Biochemist: The target is a protein phosphatase from asterids: MVAGSLYLPKEDKLKPRGEDAHFICREENTIGVADGVGGWAKRGVDAGEYARDLMTYSIIALHNQPKGAVDPKMVLYQAYSNTKAKGSSTACIITLTANVLRAINVGDSGFKVIRGGKIVYQSPIQQSSFNCPYQLGNDIGHPNIAMDLEVAVEAGDIVVAGTDGLLDNMHGSEIEEVINRSMVEGEEDPQQLACSIANLALYNSFDKYTDTPYSLAARKAGHAHRGGKVDDITVIVAFIRKT

The starting nanobody, numbered sequentially along its chain: DVQLVESGGGLVQAGGSLRLSCAASGFTSDFDQMYWGRQAPGKGREWVSGIQLPARATAYASSVKGRFTISRDNAKNTLYLQMNNLKPEDTALYYCVKVVRVFDPSGKTDILVDYWGQGTQVTVSS

Here is the predicted structure of the unmutated complex.
């Protein structure tokens, strides 16, 4: 698969690098995202450091996998065991083997598969309550709580992966619209598409009027909220291609 | 109007098996996701296993993979969960959820709408 990404950290002088992390490993057809859980800041802990270390150790664990036989569960287990920073994060690691995406997901990060301009798959959201994702950390969570996902894919499929900064700020139809416009214009660069999606998510995150997935979920949970949620935004776009 | 009715719960000894059913009625969609969640007393909700269309993708929580098998009969609009080698920690209220994409009348804006069943109790004795 061929991938591009954009990371837009939330403006915060105390956390200038934000709390998201991601990687693209083209050699192993594997991508990953992690969202550091923000509640740790009240305890003086940078959850962004945990997320960054988890993704760093995920890349290291990929080199320990047999070529063409990456098991994302084993990657996450090894990365989890090696990550010693305080804090916690979500995790979503996605690998392509032949015509199957295999993924391991903890929390509310995730991905969608788009075929012919329409969403054909969405990873499930894993939360204990509204805005309270399942998470991994030294004293909290364990990879055995993860969702083990498999999705059959075809050449021409587009994978859109991200943290909740993407998923809370963009409806599925908005992602489809950006992709369909890009295809009509003949631009099939995954980097450009990642930029377009991330910038629309950013625009939506500052909108105070138009409902987003976040505002709808918040209202359902009894919270008064309209518009988007200002957050770190991570978007990875991967194109599924045949040789 | 979507209705979800779970059945097949009960009391079983550790190592035993149960088969849960979730009969769905009402709205059908080309895109939907059906899954089982569970909630033990005093604990948060736990996602267990799901299957979604049109991809026909299955998913399992790592804690149940290999012991539980999900299947779906589209003609009967029924979701099944075969639970083998049950353990006391599997004791919970098991509930069925259906998630669909719903578009506004113009067809331009979508939302995800979820429907929840009442649940069926599974109790695993040691």
């Amino acid at each position: 698969m061929v991938a591009g990404s954009l990371y837009l950290p939330k403006e915060d002088k105390l956390k200038p690098r934000g709390e998201d992390a991601h990687f693209i490993c083209r050699e192993e057809n594997t991508i990953g995202v992690a969202d550091g859980v923000g509640g740790w800041a009240k305890r003086g802990v940078d959850a962004g450091e945990y997320a960054r270390d988890l993704m760093t150790y995920s890349i290291i664990a990929l080199h320990n996998q047999p070529k063409g036989a990456v098991d994302p569960k084993m990657v996450l287990y090894q990365a989890y065991s090696n990550t010693k920073a305080k804090g916690s994060s979500t995790a979503c690691i996605i690998t392509l083997t032949a015509n199957v995406l295999r993924a391991i997901n903890v929390g509310d990060s995730g991905f969608k598969v788009i075929r012919g301009g329409k969403i054909v798959y969405q990873s499930p959201i894993q939360q204990s309550s509204f805005n309270c994702p399942y998470q991994l950390g030294n004293d909290i969570g364990h990879p055995n709580i993860a969702m083990d996902l498999e999705v059959a894919v075809e050449a021409g499929d587009i994978v859109v992966a991200g943290t909740d900064g993407l998923l809370d700020n963009m409806h599925g139809s908005e992602i489809e619209e950006v992709i369909n416009r890009s295809m009509v214009e003949g631009e099939e660069d995954p980097q450009q598409l990642a930029c377009s999606i991330a910038n629309l998510a950013l625009y939506n995150s500052f909108d105070k009027y138009t409902d987003t997935p976040y505002s709808l979920a918040a209202r359902k949970a009894g919270h008064a909220h309209r518009g988007g949620k200002v957050d770190d935004i991570t978007v990875i776009v991967a194109f599924i291609r045949k040789t | 109007d979507v209705q979800l009715v779970e059945s097949g719960g009960g009391l079983v000894q550790a190592g035993g098996s149960l088969r849960l059913s979730c009969a769905a009625s009402g709205f059908t969609s080309d895109f939907d996701q059906m899954y089982w969640g569970r909630q033990a007393p005093g604990k948060g909700r736990e996602w267990v296993s799901g299957i979604q269309l049109p991809a026909r993708a299955t998913a399992y929580a790592s804690s149940v993979k290999g012991r539980f098998t999900i299947s779906r009969d589209n003609a009967k609009n029924t979701l099944y969960l075969q639970m083998n080698n049950l353990k006391p920690e599997d004791t919970a209220l098991y509930y069925c959820v259906k998630v669909v994409r719903v578009f506004d009348p113009s067809g331009k804006t979508d939302i995800l709408v979820d429907y929840w069943g009442q649940g069926t109790q599974v109790t695993v004795s040691s």

Structural biologist: Every structure and binding effect here is a computational prediction, and none comes from a laboratory measurement.

Biochemist: Could Ala57→Lys with Phe103→Ser weaken the interaction?

Structural biologist: Yes, the prediction is far weaker binding, with no reliable docking. Binder Ala57, in CDR2, rests against target Tyr121 and Val151, while Phe103, in CDR3, only grazes target Ser173. A long, charged lysine may fit poorly in alanine's place, but either mutation could be responsible.

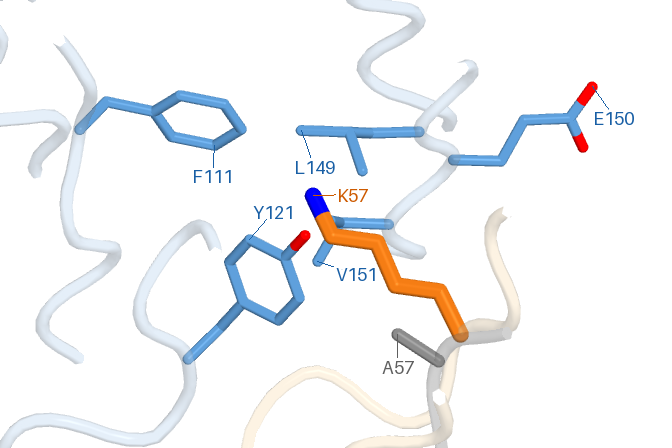
Ala57→Lys on the starting pose near target Tyr121 and Val151, with the old side chain gray, the new one orange and target residues blue. Only one of the repeated predictions is pictured each time, with dashes for its possible hydrogen bonds; the description keeps to bonds found in a majority of the models.

Biochemist: Could Pro105→Glu in CDR3 boost binding?

Structural biologist: Yes, predicted binding improves, and this design becomes the current lead. Neither residue holds a steady contact with the target, so the contacts don't explain the gain.

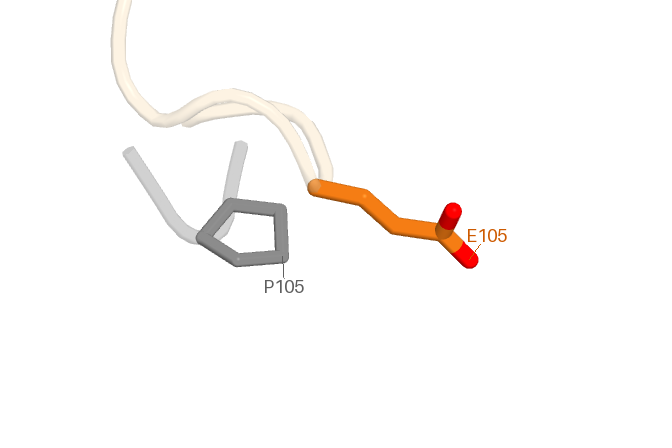
Pro105→Glu, with no target residue close enough to draw.

Biochemist: Imagine the current lead with only Ala57→Leu. How would its affinity compare?

Structural biologist: Much lower, as predicted, with no dependable binding mode. Leucine is hydrophobic like alanine, so the likely trouble is size: the space beside target Tyr121 and Val151 seems to suit a methyl group.

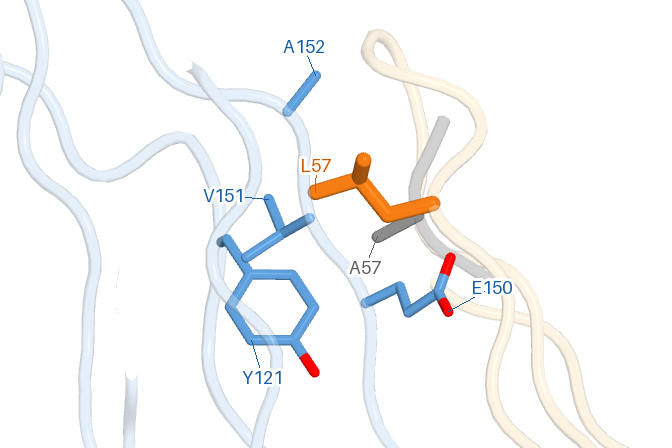
Ala57→Leu on the lead's pose, near target Tyr121 and Val151.

Biochemist: Weaker or stronger with Gln52→Ile?

Structural biologist: Far weaker in the model, which cannot place the binder with confidence. This CDR2 glutamine lies against target Tyr121 and hydrogen-bonds to the backbone of target Gln122. Isoleucine's side chain cannot make that bond, and its branched shape may also fit badly.

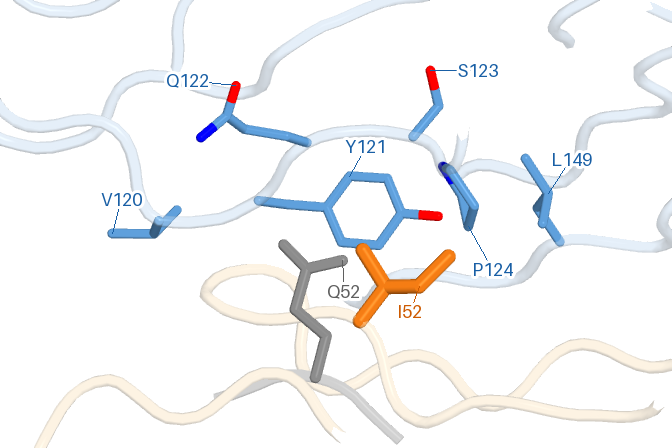
Gln52→Ile on the lead's pose, near target Tyr121 and Gln122.

Biochemist: Could Arg101→Ile with Asp110→Asn loosen the complex?

Structural biologist: Yes, predicted binding falls sharply and the docking becomes uncertain. In CDR3, Arg101 forms a salt bridge with target Glu176. Asp110 hydrogen-bonds to the backbone of target Gly172 and Ser173 and to the serine's side chain, while its own backbone bonds to target His171. Isoleucine cannot form the salt bridge, and neutral asparagine may be a poorer partner for that backbone, but their effects can't be separated.

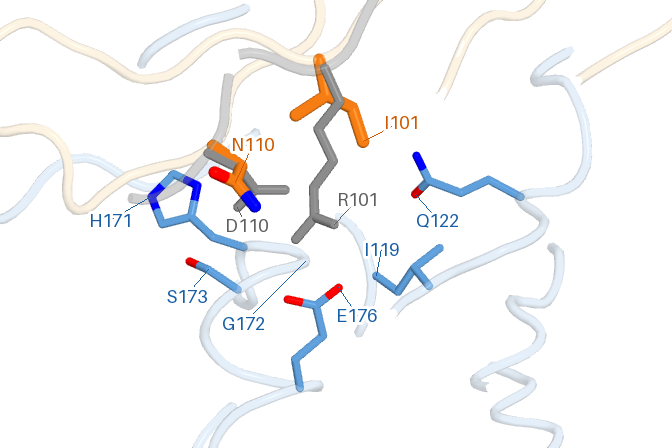
Asp110→Asn and Arg101→Ile, near target His171, Gly172, Ser173 and Glu176.

Biochemist: Could Ala55→Glu with Arg101→Leu improve binding?

Structural biologist: No, binding is expected to drop steeply, and no convincing complex emerges. Ala55, in CDR2, touches target Tyr121 and makes a backbone-to-backbone hydrogen bond with target Val120. Glutamate brings charge to a rather hydrophobic spot, and leucine again removes the charge that pairs with target Glu176. Either could matter.

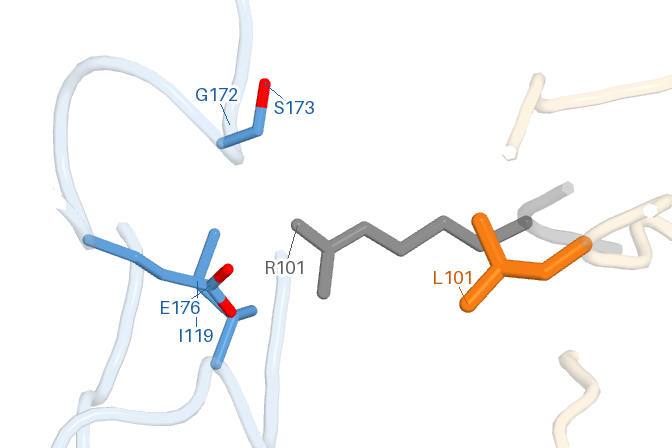
Arg101→Leu on the lead's pose, near target Ser173 and Glu176.

Biochemist: Picture the current lead with Phe31→Asp and Thr109→Ile. How does it compare?

Structural biologist: Its predicted affinity is much lower. Phe31, in CDR1, lies against target Tyr121 and Gln122, whereas aspartate keeps no steady contact. In CDR3, isoleucine touches target His171 just as threonine does. That makes the lost aromatic packing the likelier cause, though it isn't isolated.

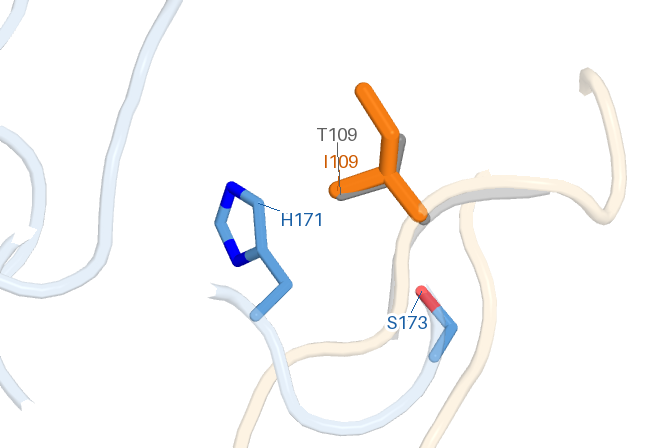
Thr109→Ile, near target His171 and Ser173.

Biochemist: Weaker or stronger with Gln33→Ile and Thr109→Asp?

Structural biologist: Much weaker by prediction, with no trustworthy placement. Gln33, in CDR1, only brushes target Gln122 and Pro124, and Thr109 rests on target His171. Both designs that replace Thr109 fare badly, but each carries a second mutation, so its importance remains open.

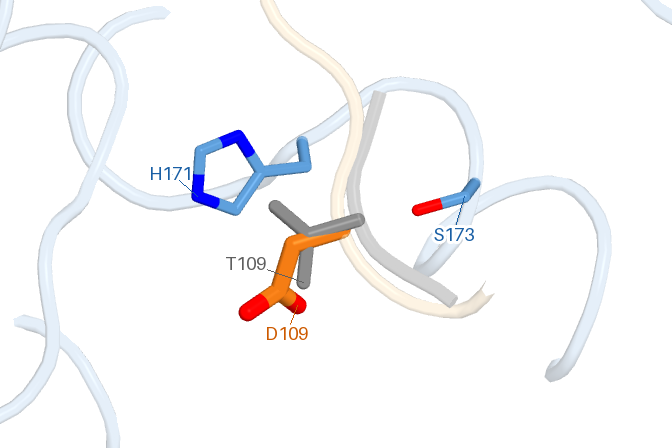
Thr109→Asp, near target His171 and Ser173.

Biochemist: Could Ala55→Trp with Ala57→His weaken binding?

Structural biologist: Yes, the model suggests a large loss and finds no reliable arrangement. Both alanines sit against target Tyr121, where two rings probably cause crowding. That fits the other enlargements at position 57, although tryptophan could contribute.

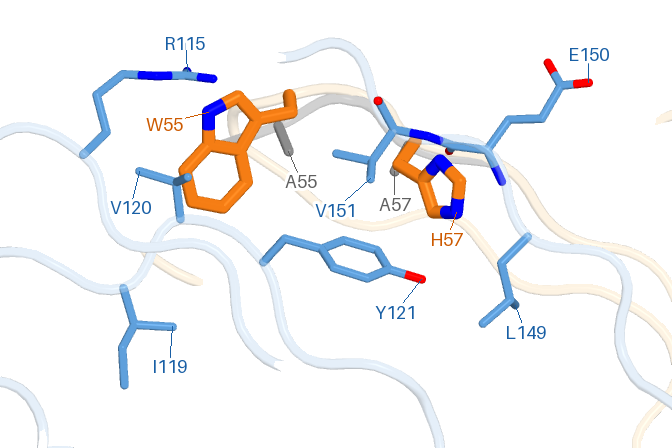
Ala55→Trp and Ala57→His on the lead's pose, near target Val120, Tyr121 and Val151.

Biochemist: Could Pro54→Leu in CDR2 strengthen it?

Structural biologist: No, predicted binding weakens. Leucine touches target Val120 just as proline does, but binder Phe31 loses its contact with target Tyr121. Proline's rigid ring may hold the loop in a shape that helps seat its neighbours.

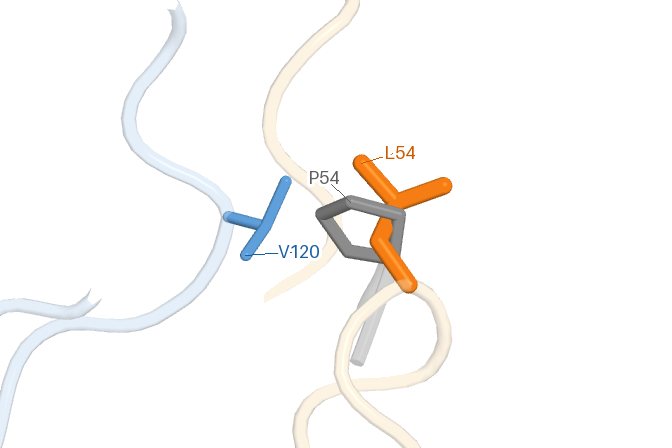
Pro54→Leu, near target Val120.

Biochemist: Suppose the only difference is Gln33→Met. What happens to affinity?

Structural biologist: It is predicted to be lower. Glutamine's faint touch on target Gln122 and Pro124 gives way to no steady contact. So small a difference doesn't fully explain the loss.

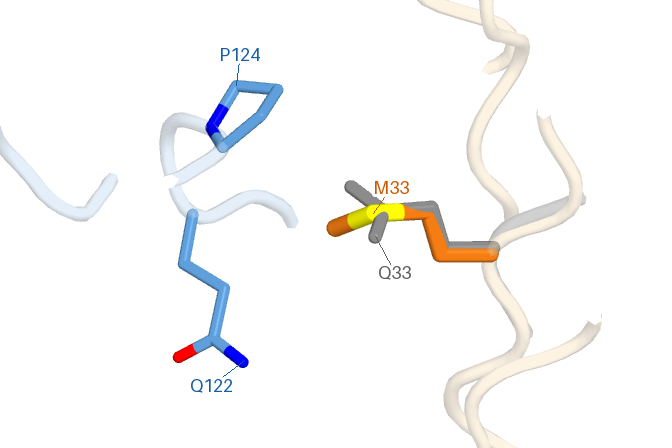
Gln33→Met, near target Gln122 and Pro124.

Biochemist: Weaker or stronger with Ala55→Leu?

Structural biologist: Stronger in the prediction, making this the current lead, with Glu105 retained. Leucine packs against target Val120, while alanine's backbone bond to that residue and its contact with target Tyr121 disappear. The added hydrophobic contact apparently outweighs both. Unlike position 57, this one has room for leucine.

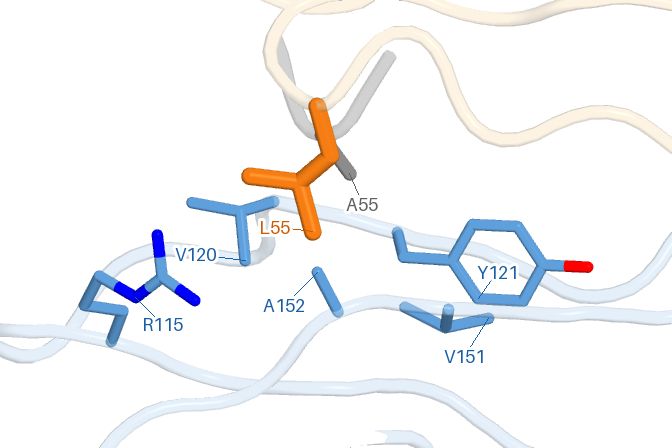
Ala55→Leu, near target Val120 and Tyr121.

Biochemist: Could Leu55→Pro with Asp114→Tyr weaken the interaction?

Structural biologist: Yes, modelled binding is far weaker, and the binder's position becomes uncertain. Proline replaces the leucine that packs on target Val120 and may distort CDR2. Tyrosine cannot keep the salt bridge between CDR3's Asp114 and target Lys220. Neither can be blamed alone.

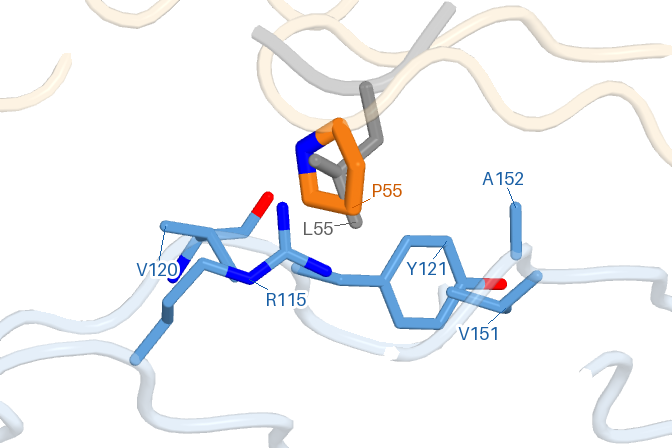
Leu55→Pro on the lead's pose, near target Val120 and Tyr121.

Biochemist: Could Thr58→Leu with Leu112→Glu boost binding?

Structural biologist: Yes, predicted binding rises, and both mutations join Leu55 and Glu105 in the current lead. In CDR2, either residue at 58 merely skims target Asp148, Leu149 and Glu150. In CDR3, Leu112 hardly reaches target Gln122, whereas glutamate hydrogen-bonds to it. That bond is a plausible reason, but neither mutation appears alone.

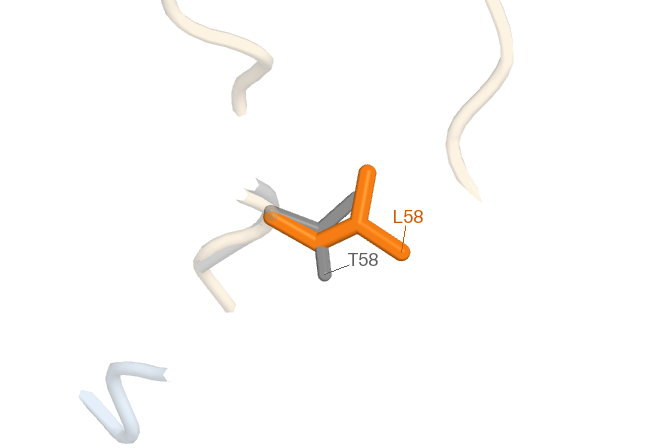
Thr58→Leu, with no target residue close enough to draw.

Biochemist: Imagine the current lead with Ser29→Phe in CDR1. How would it compare?

Structural biologist: Its expected affinity is lower. Neither residue contacts the target steadily. Elsewhere, binder Ala57 gains contact with target Val151, while binder Ser62 loses a hydrogen bond to target Asp148. The effect may be an indirect shift in how the binder sits.

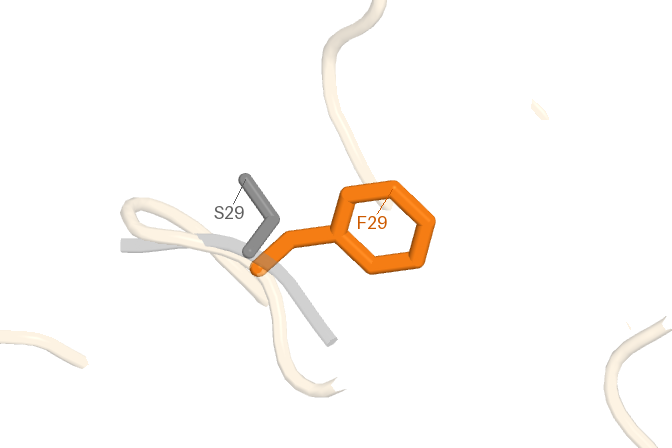
Ser29→Phe, with no target residue close enough to draw.

Biochemist: Which design is best overall?

Structural biologist: The one carrying Ala55→Leu, Thr58→Leu, Pro105→Glu and Leu112→Glu. It is predicted to bind far better than the start, with a confidently modelled interface.

Its sequence is: DVQLVESGGGLVQAGGSLRLSCAASGFTSDFDQMYWGRQAPGKGREWVSGIQLPLRALAYASSVKGRFTISRDNAKNTLYLQMNNLKPEDTALYYCVKVVRVFDESGKTDIEVDYWGQGTQVTVSS

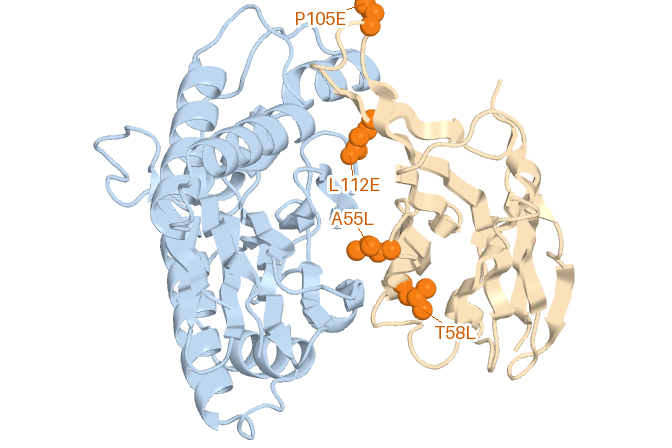
The whole final complex, with the target pale blue, the binder pale orange and side chains that differ from the start as orange spheres.

Biochemist: What does this target want from a binder?

Structural biologist: The predictions favor close packing along the target strand from Val120 to Gln122: an aromatic ring at binder position 31, proline at 54, leucine at 55 and a small alanine at 57. They also favor polar partners for target Gln122, with Gln52 bonding to its backbone and Glu112 probably helping.

In CDR3, they support keeping Arg101 opposite target Glu176 and Asp110 against target His171 to Ser173, though both change only in paired mutations. Glu105 is favored without an evident contact. Other contacts go untested: binder Ile111 on target Leu216, framework Trp47 on target Pro124 and Met147, and backbone bonds from framework Tyr60, Ser62 and Ser63 to target Asp148, Ala146 and Asn144.

The predictions argue against bulk at 57, hydrophobic replacements for Gln52 or Gln33, leucine at 54 and phenylalanine at 29. More tentatively, they discourage removing the charges at 101, 110 and 114.